Mutations in a nanobody designed against 2-amino-4-hydroxy-6-hydroxymethyldihydropteridine pyrophosphokinase

Target sequence: MSPNRSWRHAILGLGGNLGDPRRSMAEALRALDARSDCRVVAVSRLYRTPPWGKTDQDWFFNACAEVETTLDPEALLAACLDIERAMKRVRMERWGPRTIDIDLLTFGDLNRASATLTLPHPRMTERGFVLKPLADFAADLAVEGRTVIEWLGRADVTGIEVADESVEWWRAEE

Starting nanobody, numbered sequentially along the chain: DVQLQASGGGSVQAGGSLRLSCVASQNLFDFYEVGWYRQVPGSQRERVALIIFDLIYYAGSVEGRFTISRDNAKNSIYLQMNNLKPEDSAVYYCRAEGSKRYWGQGTQVTVSS

A model of the two together, with the target as the first chain:
Amino acid sequence: MSPNRSWRHAILGLGGNLGDPRRSMAEALRALDARSDCRVVAVSRLYRTPPWGKTDQDWFFNACAEVETTLDPEALLAACLDIERAMKRVRMERWGPRTIDIDLLTFGDLNRASATLTLPHPRMTERGFVLKPLADFAADLAVEGRTVIEWLGRADVTGIEVADESVEWWRAEE
Amino acid sequence: DVQLQASGGGSVQAGGSLRLSCVASQNLFDFYEVGWYRQVPGSQRERVALIIFDLIYYAGSVEGRFTISRDNAKNSIYLQMNNLKPEDSAVYYCRAEGSKRYWGQGTQVTVSS
């Protein structure tokens, strides 16, 4: 029998700009969801931003996800880092370089400040590329005295556009 | 299309062992996820053991008893199942996932008490 453990909620930010970021971000979410101690419960639409001034350089892609977990915040961060590292190892050997960044943005209403982890994430209230996807499922979440939608109204969202209107972009196709 | 052929099921007494095999028709390097799921009638398929990238995950109910492995030269994945229990009785499916999801045909495992 599984213990009646308290599942806690965390918000993750995902980003990438090399190779196939949509696929890399989807695979990372599926890897998190495959864990026995995590499940993905909400995912934003997929967004993209030109790198600067709408050049021909690689676009940045961003999304946010809510996970439920029985891990503590440091263990969840470690799980995310393990996925980043495993993806780099496998992709470097077979598929060329890939980068994906997974940020832990919030863990419930916990405040944490350590050498390796600050919660809420110190820059999430400033970043349009975090706030805009986050508002897809967590517009009313309060962070540092304002809701996500209030912070979004203050942030620079210039150039951020929807890359996939679906919230199911991360799931495998049949 | 990719085809997956699962084999190795059968009947065994509790405490016994079985080894499942799954052979892919194409190179397993194309798949970020490979692994085993199982299903009892009337229930959803549940994850049993997965290799995602090079990370290995087990369902809590099988950890310590089951071992997943992969042989890339033979395009095969395996599930060594030790100390089997009646609760492990199910149809076992291999799966490979890349841009698309592919399922093998199931193989029945029956563990008698």

Nothing was measured in the lab, and every structure and effect described here is a computed prediction.

Step 1 was E33I, in CDR1, where Glu33 had no lasting contact with the target. When it came to this mutation, predicted binding got better, and the variant became the parent. Ile33 lay against the target's Arg30, while the binder's Asp30 gained a salt bridge to Arg23 and its Arg47 and Leu50 reached Ala34. A compact hydrophobic side chain probably suited this alanine-rich helix better than an unpaired charge.

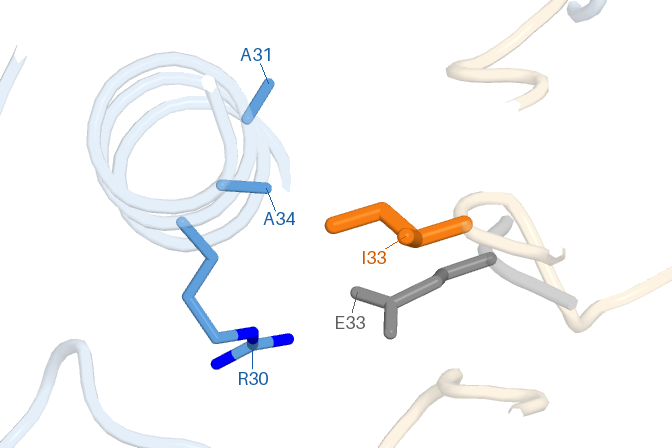
E33I beside the target's Arg30, Ala31 and Ala34, with the old side chain gray, the new one orange and target residues blue. In every panel, a dashed line is a polar contact in that particular model; a bond that most other predictions lack is treated as absent in the text.

Step 2 was I52K, in CDR2, where Ile52 rested on the target's Ala31. Next to the parent, the variant was predicted to bind far worse, and it was dropped. No reliable arrangement of the complex emerged. An alanine offers nothing to offset a lysine's charge, which may explain the loss.

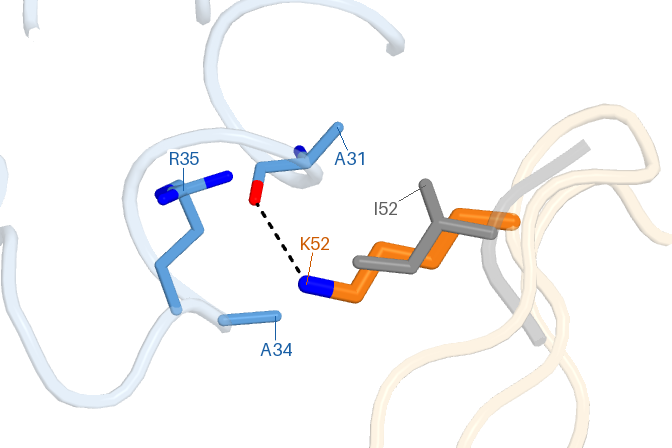
I52K with the target's Ala31, Ala34 and Arg35.

Step 3 combined Y32D and D54Q. Tyr32 lay against the target's Glu27 and Arg30 and hydrogen-bonded to the latter, while Asp54, in CDR2, formed a salt bridge with Arg89 and touched Val90. Under this pair, predicted affinity went down sharply, and the parent stayed. The binder could not be placed with confidence. An aromatic ring and a charge pair had gone together, so their effects could not be separated.

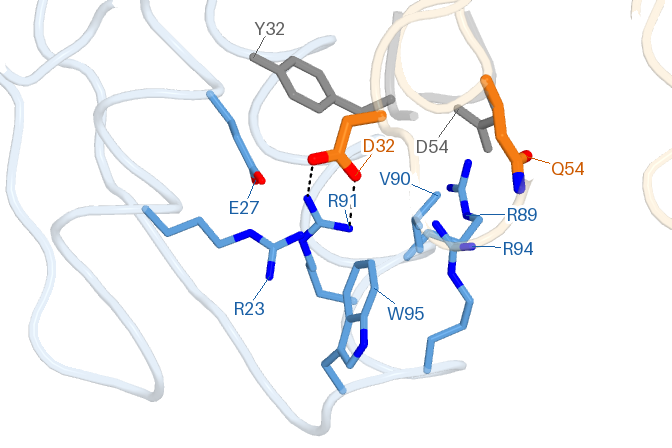
Y32D and D54Q with the target's Arg23, Glu27, Arg89, Val90 and nearby residues.

Step 4 was D54L alone, replacing the aspartate paired with the target's Arg89. After this mutation, the binder showed a loss in predicted affinity, and Asp54 was kept. Leu54 touched Arg89 and Val90 but could form no salt bridge, and the binder's Asp30 traded Arg23 for a hydrogen bond to Trp95. Nonpolar contact apparently did not make up for the lost charge pairing.

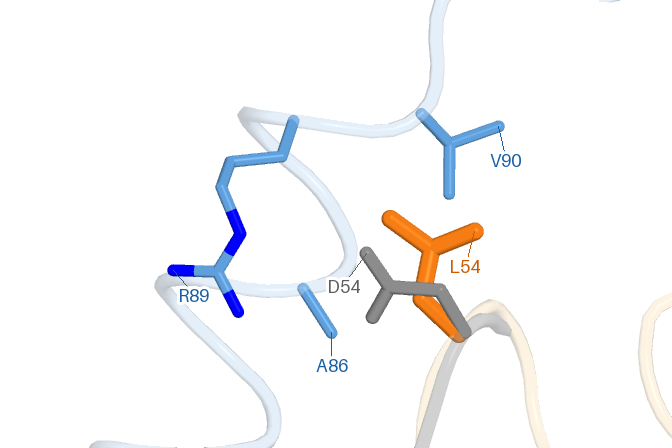
D54L with the target's Ala86, Arg89 and Val90.

Step 5 combined Y32R and D54F, replacing the tyrosine on the target's Glu27 and Arg30 and the aspartate on Arg89 and Val90. For this pair, predicted binding got much worse, and neither mutation was kept. The modelled complex was too uncertain to give contacts. A positive charge near Arg30 and the missing partner for Arg89 were both plausible causes.

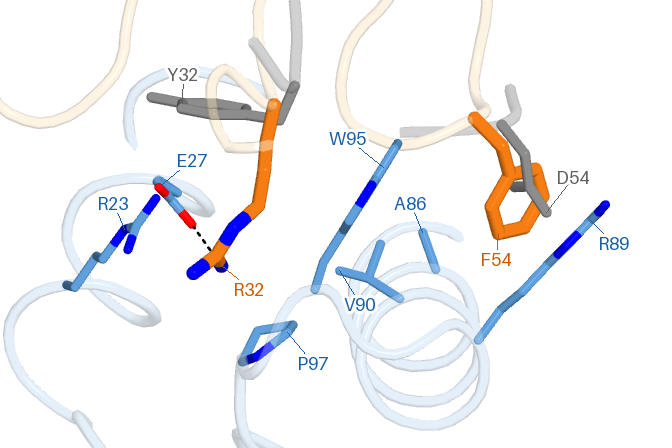
Y32R and D54F with the target's Arg23, Glu27, Arg89, Val90 and nearby residues.

Step 6 combined L50I in CDR2 with R101I in CDR3. Leu50 touched the target's Ala34, and Arg101 made a backbone hydrogen bond with Glu173 and a salt bridge with Glu174. Next to the parent, the variant was predicted to bind better, and both mutations were carried forward. Ile50 only grazed Ala34, while Ile101 kept the backbone bond and settled against Ala172. The gain came although the Glu174 salt bridge and two hydrogen bonds to the target's Arg30 were lost, and the binder's Arg95 drew near that like charge. Nonpolar contact at Ala172 may have helped, but neither mutation was tested alone.

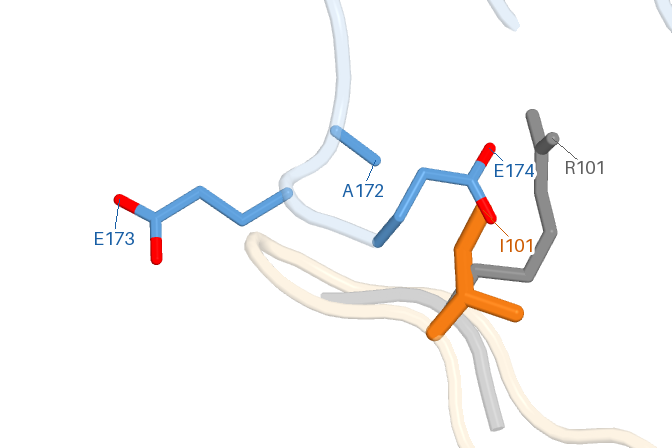
R101I with the target's Ala172, Glu173 and Glu174.

Step 7 was I33L, at the isoleucine lying against the target's Arg30. Under this mutation, predicted affinity fell steeply, and Ile33 stayed. Leu33 merely brushed Ala34. The binder's Tyr32 and Gly98 regained hydrogen bonds to Arg30, but its Ile52 left Ala34 and its Asp30 left Arg23. Since leucine and isoleucine are isomers, shape probably mattered here more than hydrophobicity alone.

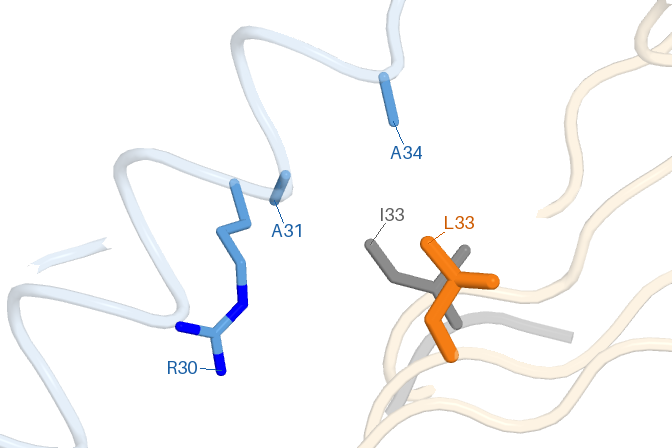
I33L with the target's Arg30, Ala31 and Ala34.

Step 8 combined F29D and I33S in CDR1, where Phe29 rested on the target's Arg94 and Ile33 on Arg30. After these mutations, the binder showed a large loss in predicted affinity, and both were discarded. Asp29 hardly reached Arg94, Ser33 held no lasting contact, and the binder's Ile52 and Leu55 came away from Ala34 and Asp82, respectively. Either swap of a hydrophobic side chain for a small polar one could have loosened the fit.

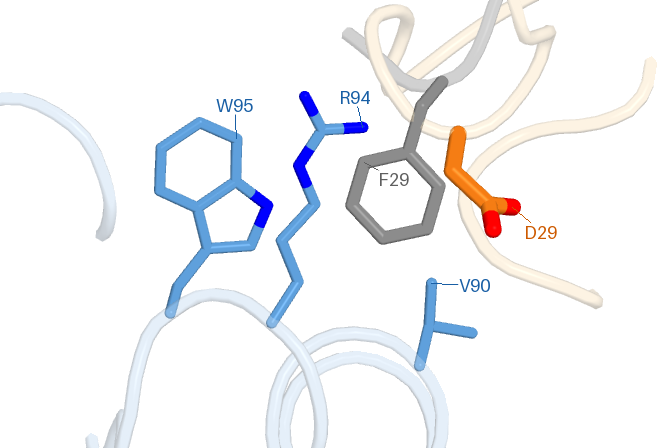
F29D with the target's Val90, Arg94 and Trp95.

Step 9 paired F29D with I101R. Phe29 lay on the target's Arg94, and Ile101 touched Ala172 and bonded to the backbone of Glu173. When it came to this pair, predicted binding got far worse, and the parent stood. Yet Asp29 made a salt bridge and a backbone hydrogen bond with Arg94, and Arg101 recovered the Glu174 salt bridge while leaving Ala172. These exposed charge pairs, which must compete with water, were perhaps worth less than the nonpolar contacts they replaced.

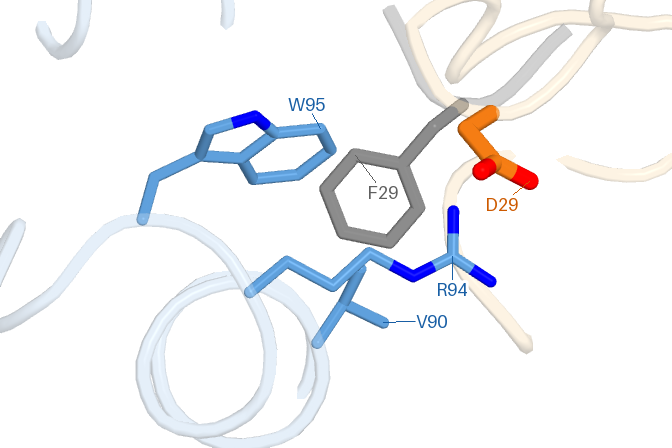
F29D with the target's Val90, Arg94 and Trp95.

Step 10 combined I52L and F53R in CDR2. Ile52 touched the target's Ala31 and Ala34, and Phe53 covered Ala86, Met87 and Val90. Next to the parent, the variant was predicted to bind far worse, and it was set aside. No trustworthy binding geometry was found. Arginine seemed a poor match for that hydrophobic patch, although the leucine could also have contributed.

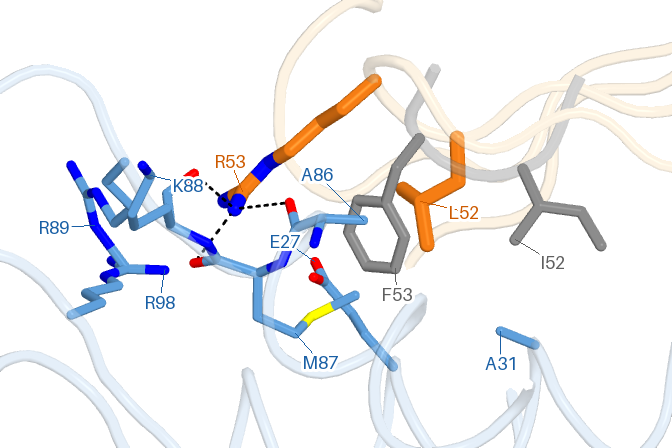
I52L and F53R with the target's Ala31, Ala86, Met87, Arg89 and nearby residues.

Step 11 was I52F, again at the residue on the target's Ala31 and Ala34. Under this mutation, predicted affinity went down, and Ile52 was retained. Phe52 reached Glu27, Ala31 and Met87. The binder's Phe31 picked up the target's Trp95 and Arg98, but its Phe29, Asp30 and Tyr32 lost Arg94, Arg23 and Glu27, respectively. The larger ring appeared to push CDR1 out of position.

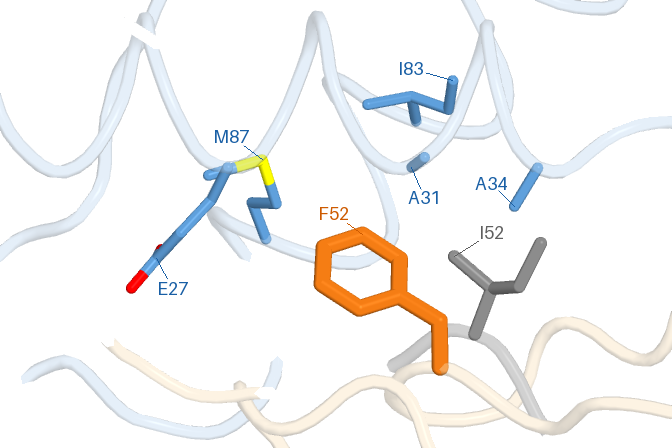
I52F with the target's Glu27, Ala31, Ala34, Ile83 and Met87.

Step 12 was Y32F. Tyr32 still lay against the target's Glu27 and Arg30, though in this parent it made no hydrogen bond to Arg30. After this mutation, the binder showed a gain in predicted affinity, and the variant became the parent. Phe32 kept both contacts. In CDR3, Glu97 closed against Arg30 and the Gly98 backbone bonded to it, while the binder's Arg95 no longer sat near it. The binder's Ile33 lost its firm contact with Arg30, and its Asp30 lost Arg23. The hydroxyl was evidently dispensable, and removing it may have let CDR3 settle around the arginine.

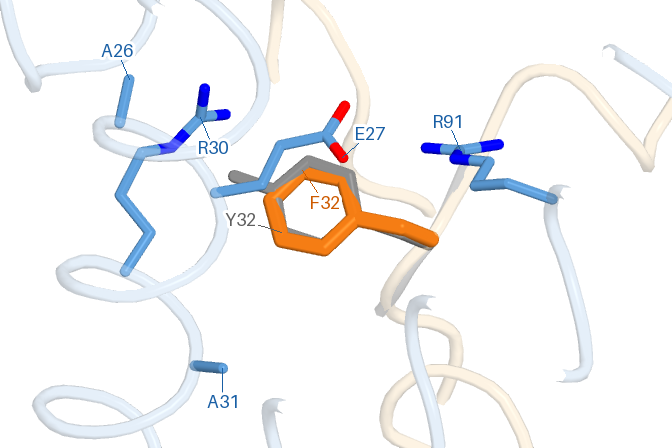
Y32F with the target's Ala26, Glu27, Arg30, Ala31 and Arg91.

Step 13 combined F29D and F32Y. Phe29 now touched the target's Arg94 and Trp95, and Phe32 touched Glu27 and Arg30. For this pair, predicted binding got worse, and both phenylalanines stayed. Asp29 kept only Arg94. Tyr32 held the same partners, but the contacts with Arg30 that the binder's Glu97 and Gly98 had just gained were lost. Undoing the previous mutation could alone have explained the decline, though every variant carrying Asp29 had fallen behind its parent.

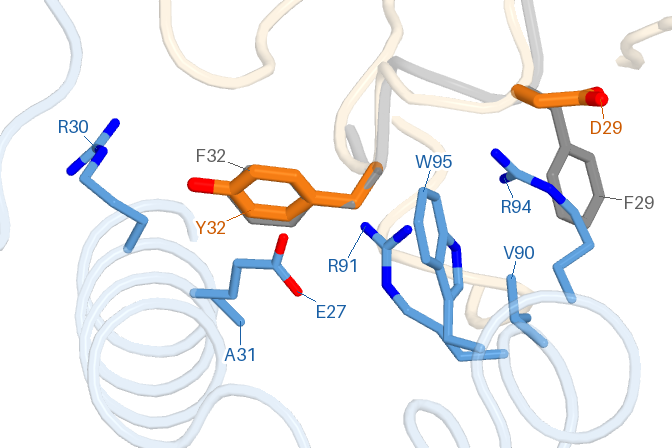
F29D and F32Y with the target's Glu27, Arg30, Arg94, Trp95 and nearby residues.

Step 14 was G98L, in CDR3, where the Gly98 backbone hydrogen-bonded to the target's Arg30. Next to the parent, the variant was predicted to bind worse, and it was not kept. Leu98 preserved the bond but added no contact, and the binder's Ile52 slipped off Ala34. The contacts explained little, though the loop may have needed glycine's flexibility.

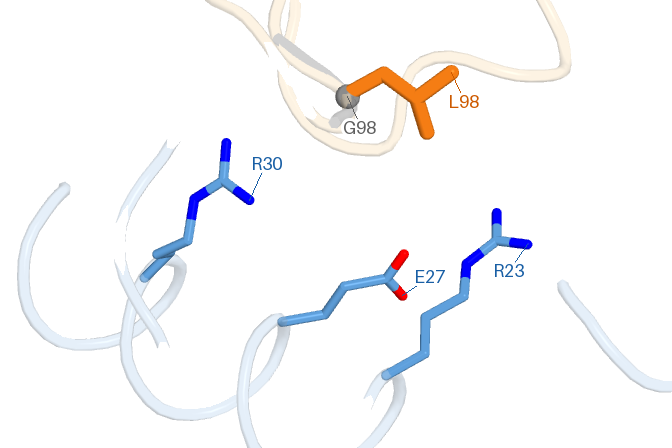
G98L with the target's Arg23, Glu27 and Arg30.

Step 15 was D54E, lengthening the acid that paired with the target's Arg89 and touched Val90. Under this mutation, predicted affinity went down, and Asp54 remained. Glu54 kept the salt bridge but lay against Ala86 and Arg89 instead of Val90. Taken with D54L, this suggested that the site favored both a negative charge and a short reach.

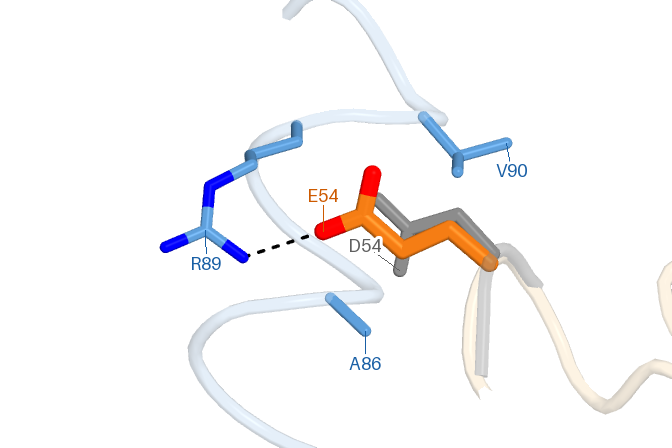
D54E with the target's Ala86, Arg89 and Val90.

Step 16 was L55V, in CDR2, where Leu55 sat against the target's Asp82, Ile83 and Ala86. After this mutation, the binder showed a large loss in predicted affinity, and the parent was unchanged. Val55 made no lasting contact, probably being too short to reach the helix. A new contact between the binder's Lys100 and Glu174 did not compensate.

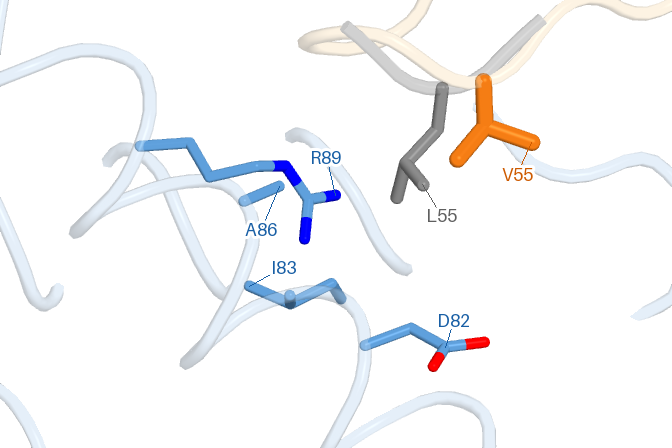
L55V with the target's Asp82, Ile83, Ala86 and Arg89.

Step 17 was I33Y. In this parent, Ile33 only skimmed the target's Arg30, Ala31 and Ala34. When it came to this mutation, predicted binding got far worse, and it was discarded. Tyr33 pressed on Ala34, while the binder's Ile52 lost that alanine, its Leu55 lost Asp82 and its Tyr57 lost a hydrogen bond to Arg35. The bulky ring likely displaced CDR2, suggesting that isoleucine's value lay in fitting among its neighbors.

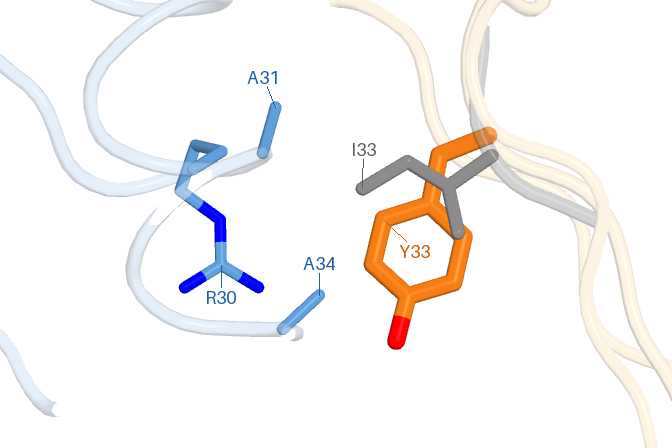
I33Y with the target's Arg30, Ala31 and Ala34.

The best design overall came from step 12 and carried Y32F, E33I, L50I and R101I. It was predicted to bind far better than the starting nanobody, with a confidently modelled interface.

Final sequence: DVQLQASGGGSVQAGGSLRLSCVASQNLFDFFIVGWYRQVPGSQRERVAIIIFDLIYYAGSVEGRFTISRDNAKNSIYLQMNNLKPEDSAVYYCRAEGSKIYWGQGTQVTVSS

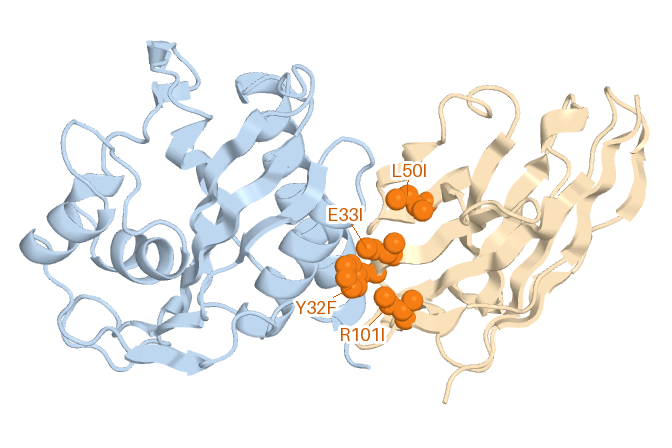
The whole final complex, with the target pale blue, the binder pale orange and the side chains that differ from the start as orange spheres.

For this target, the predictions favored closely fitted hydrophobic side chains on the helices, with a few well-placed polar bonds. In CDR2, that meant Ile52 on the target's Ala31 and Ala34, Phe53 on Ala86, Met87 and Val90, Leu55 reaching Asp82, Ile83 and Ala86, and the short acid Asp54 paired with Arg89. In CDR1, it meant Phe29 on Arg94 and Trp95, Phe32 on Glu27 and Arg30, and isoleucine at position 33. In CDR3, Glu97 and the Gly98 backbone held the target's Arg30, the Ser99 backbone bonded to Glu173, and Ile101, which had arrived together with Ile50, touched Ala172.

The predictions disfavored charge at binder position 52, rings at 33 or 52, leucine at 33 or 98, a shorter side chain at 55, and a longer or uncharged one at 54. Variants that traded the aromatic residues at 29, 32 or 53 for charged ones also fared worse, though each carried a second mutation. An added salt bridge or hydrogen bond was no guarantee of better predicted binding.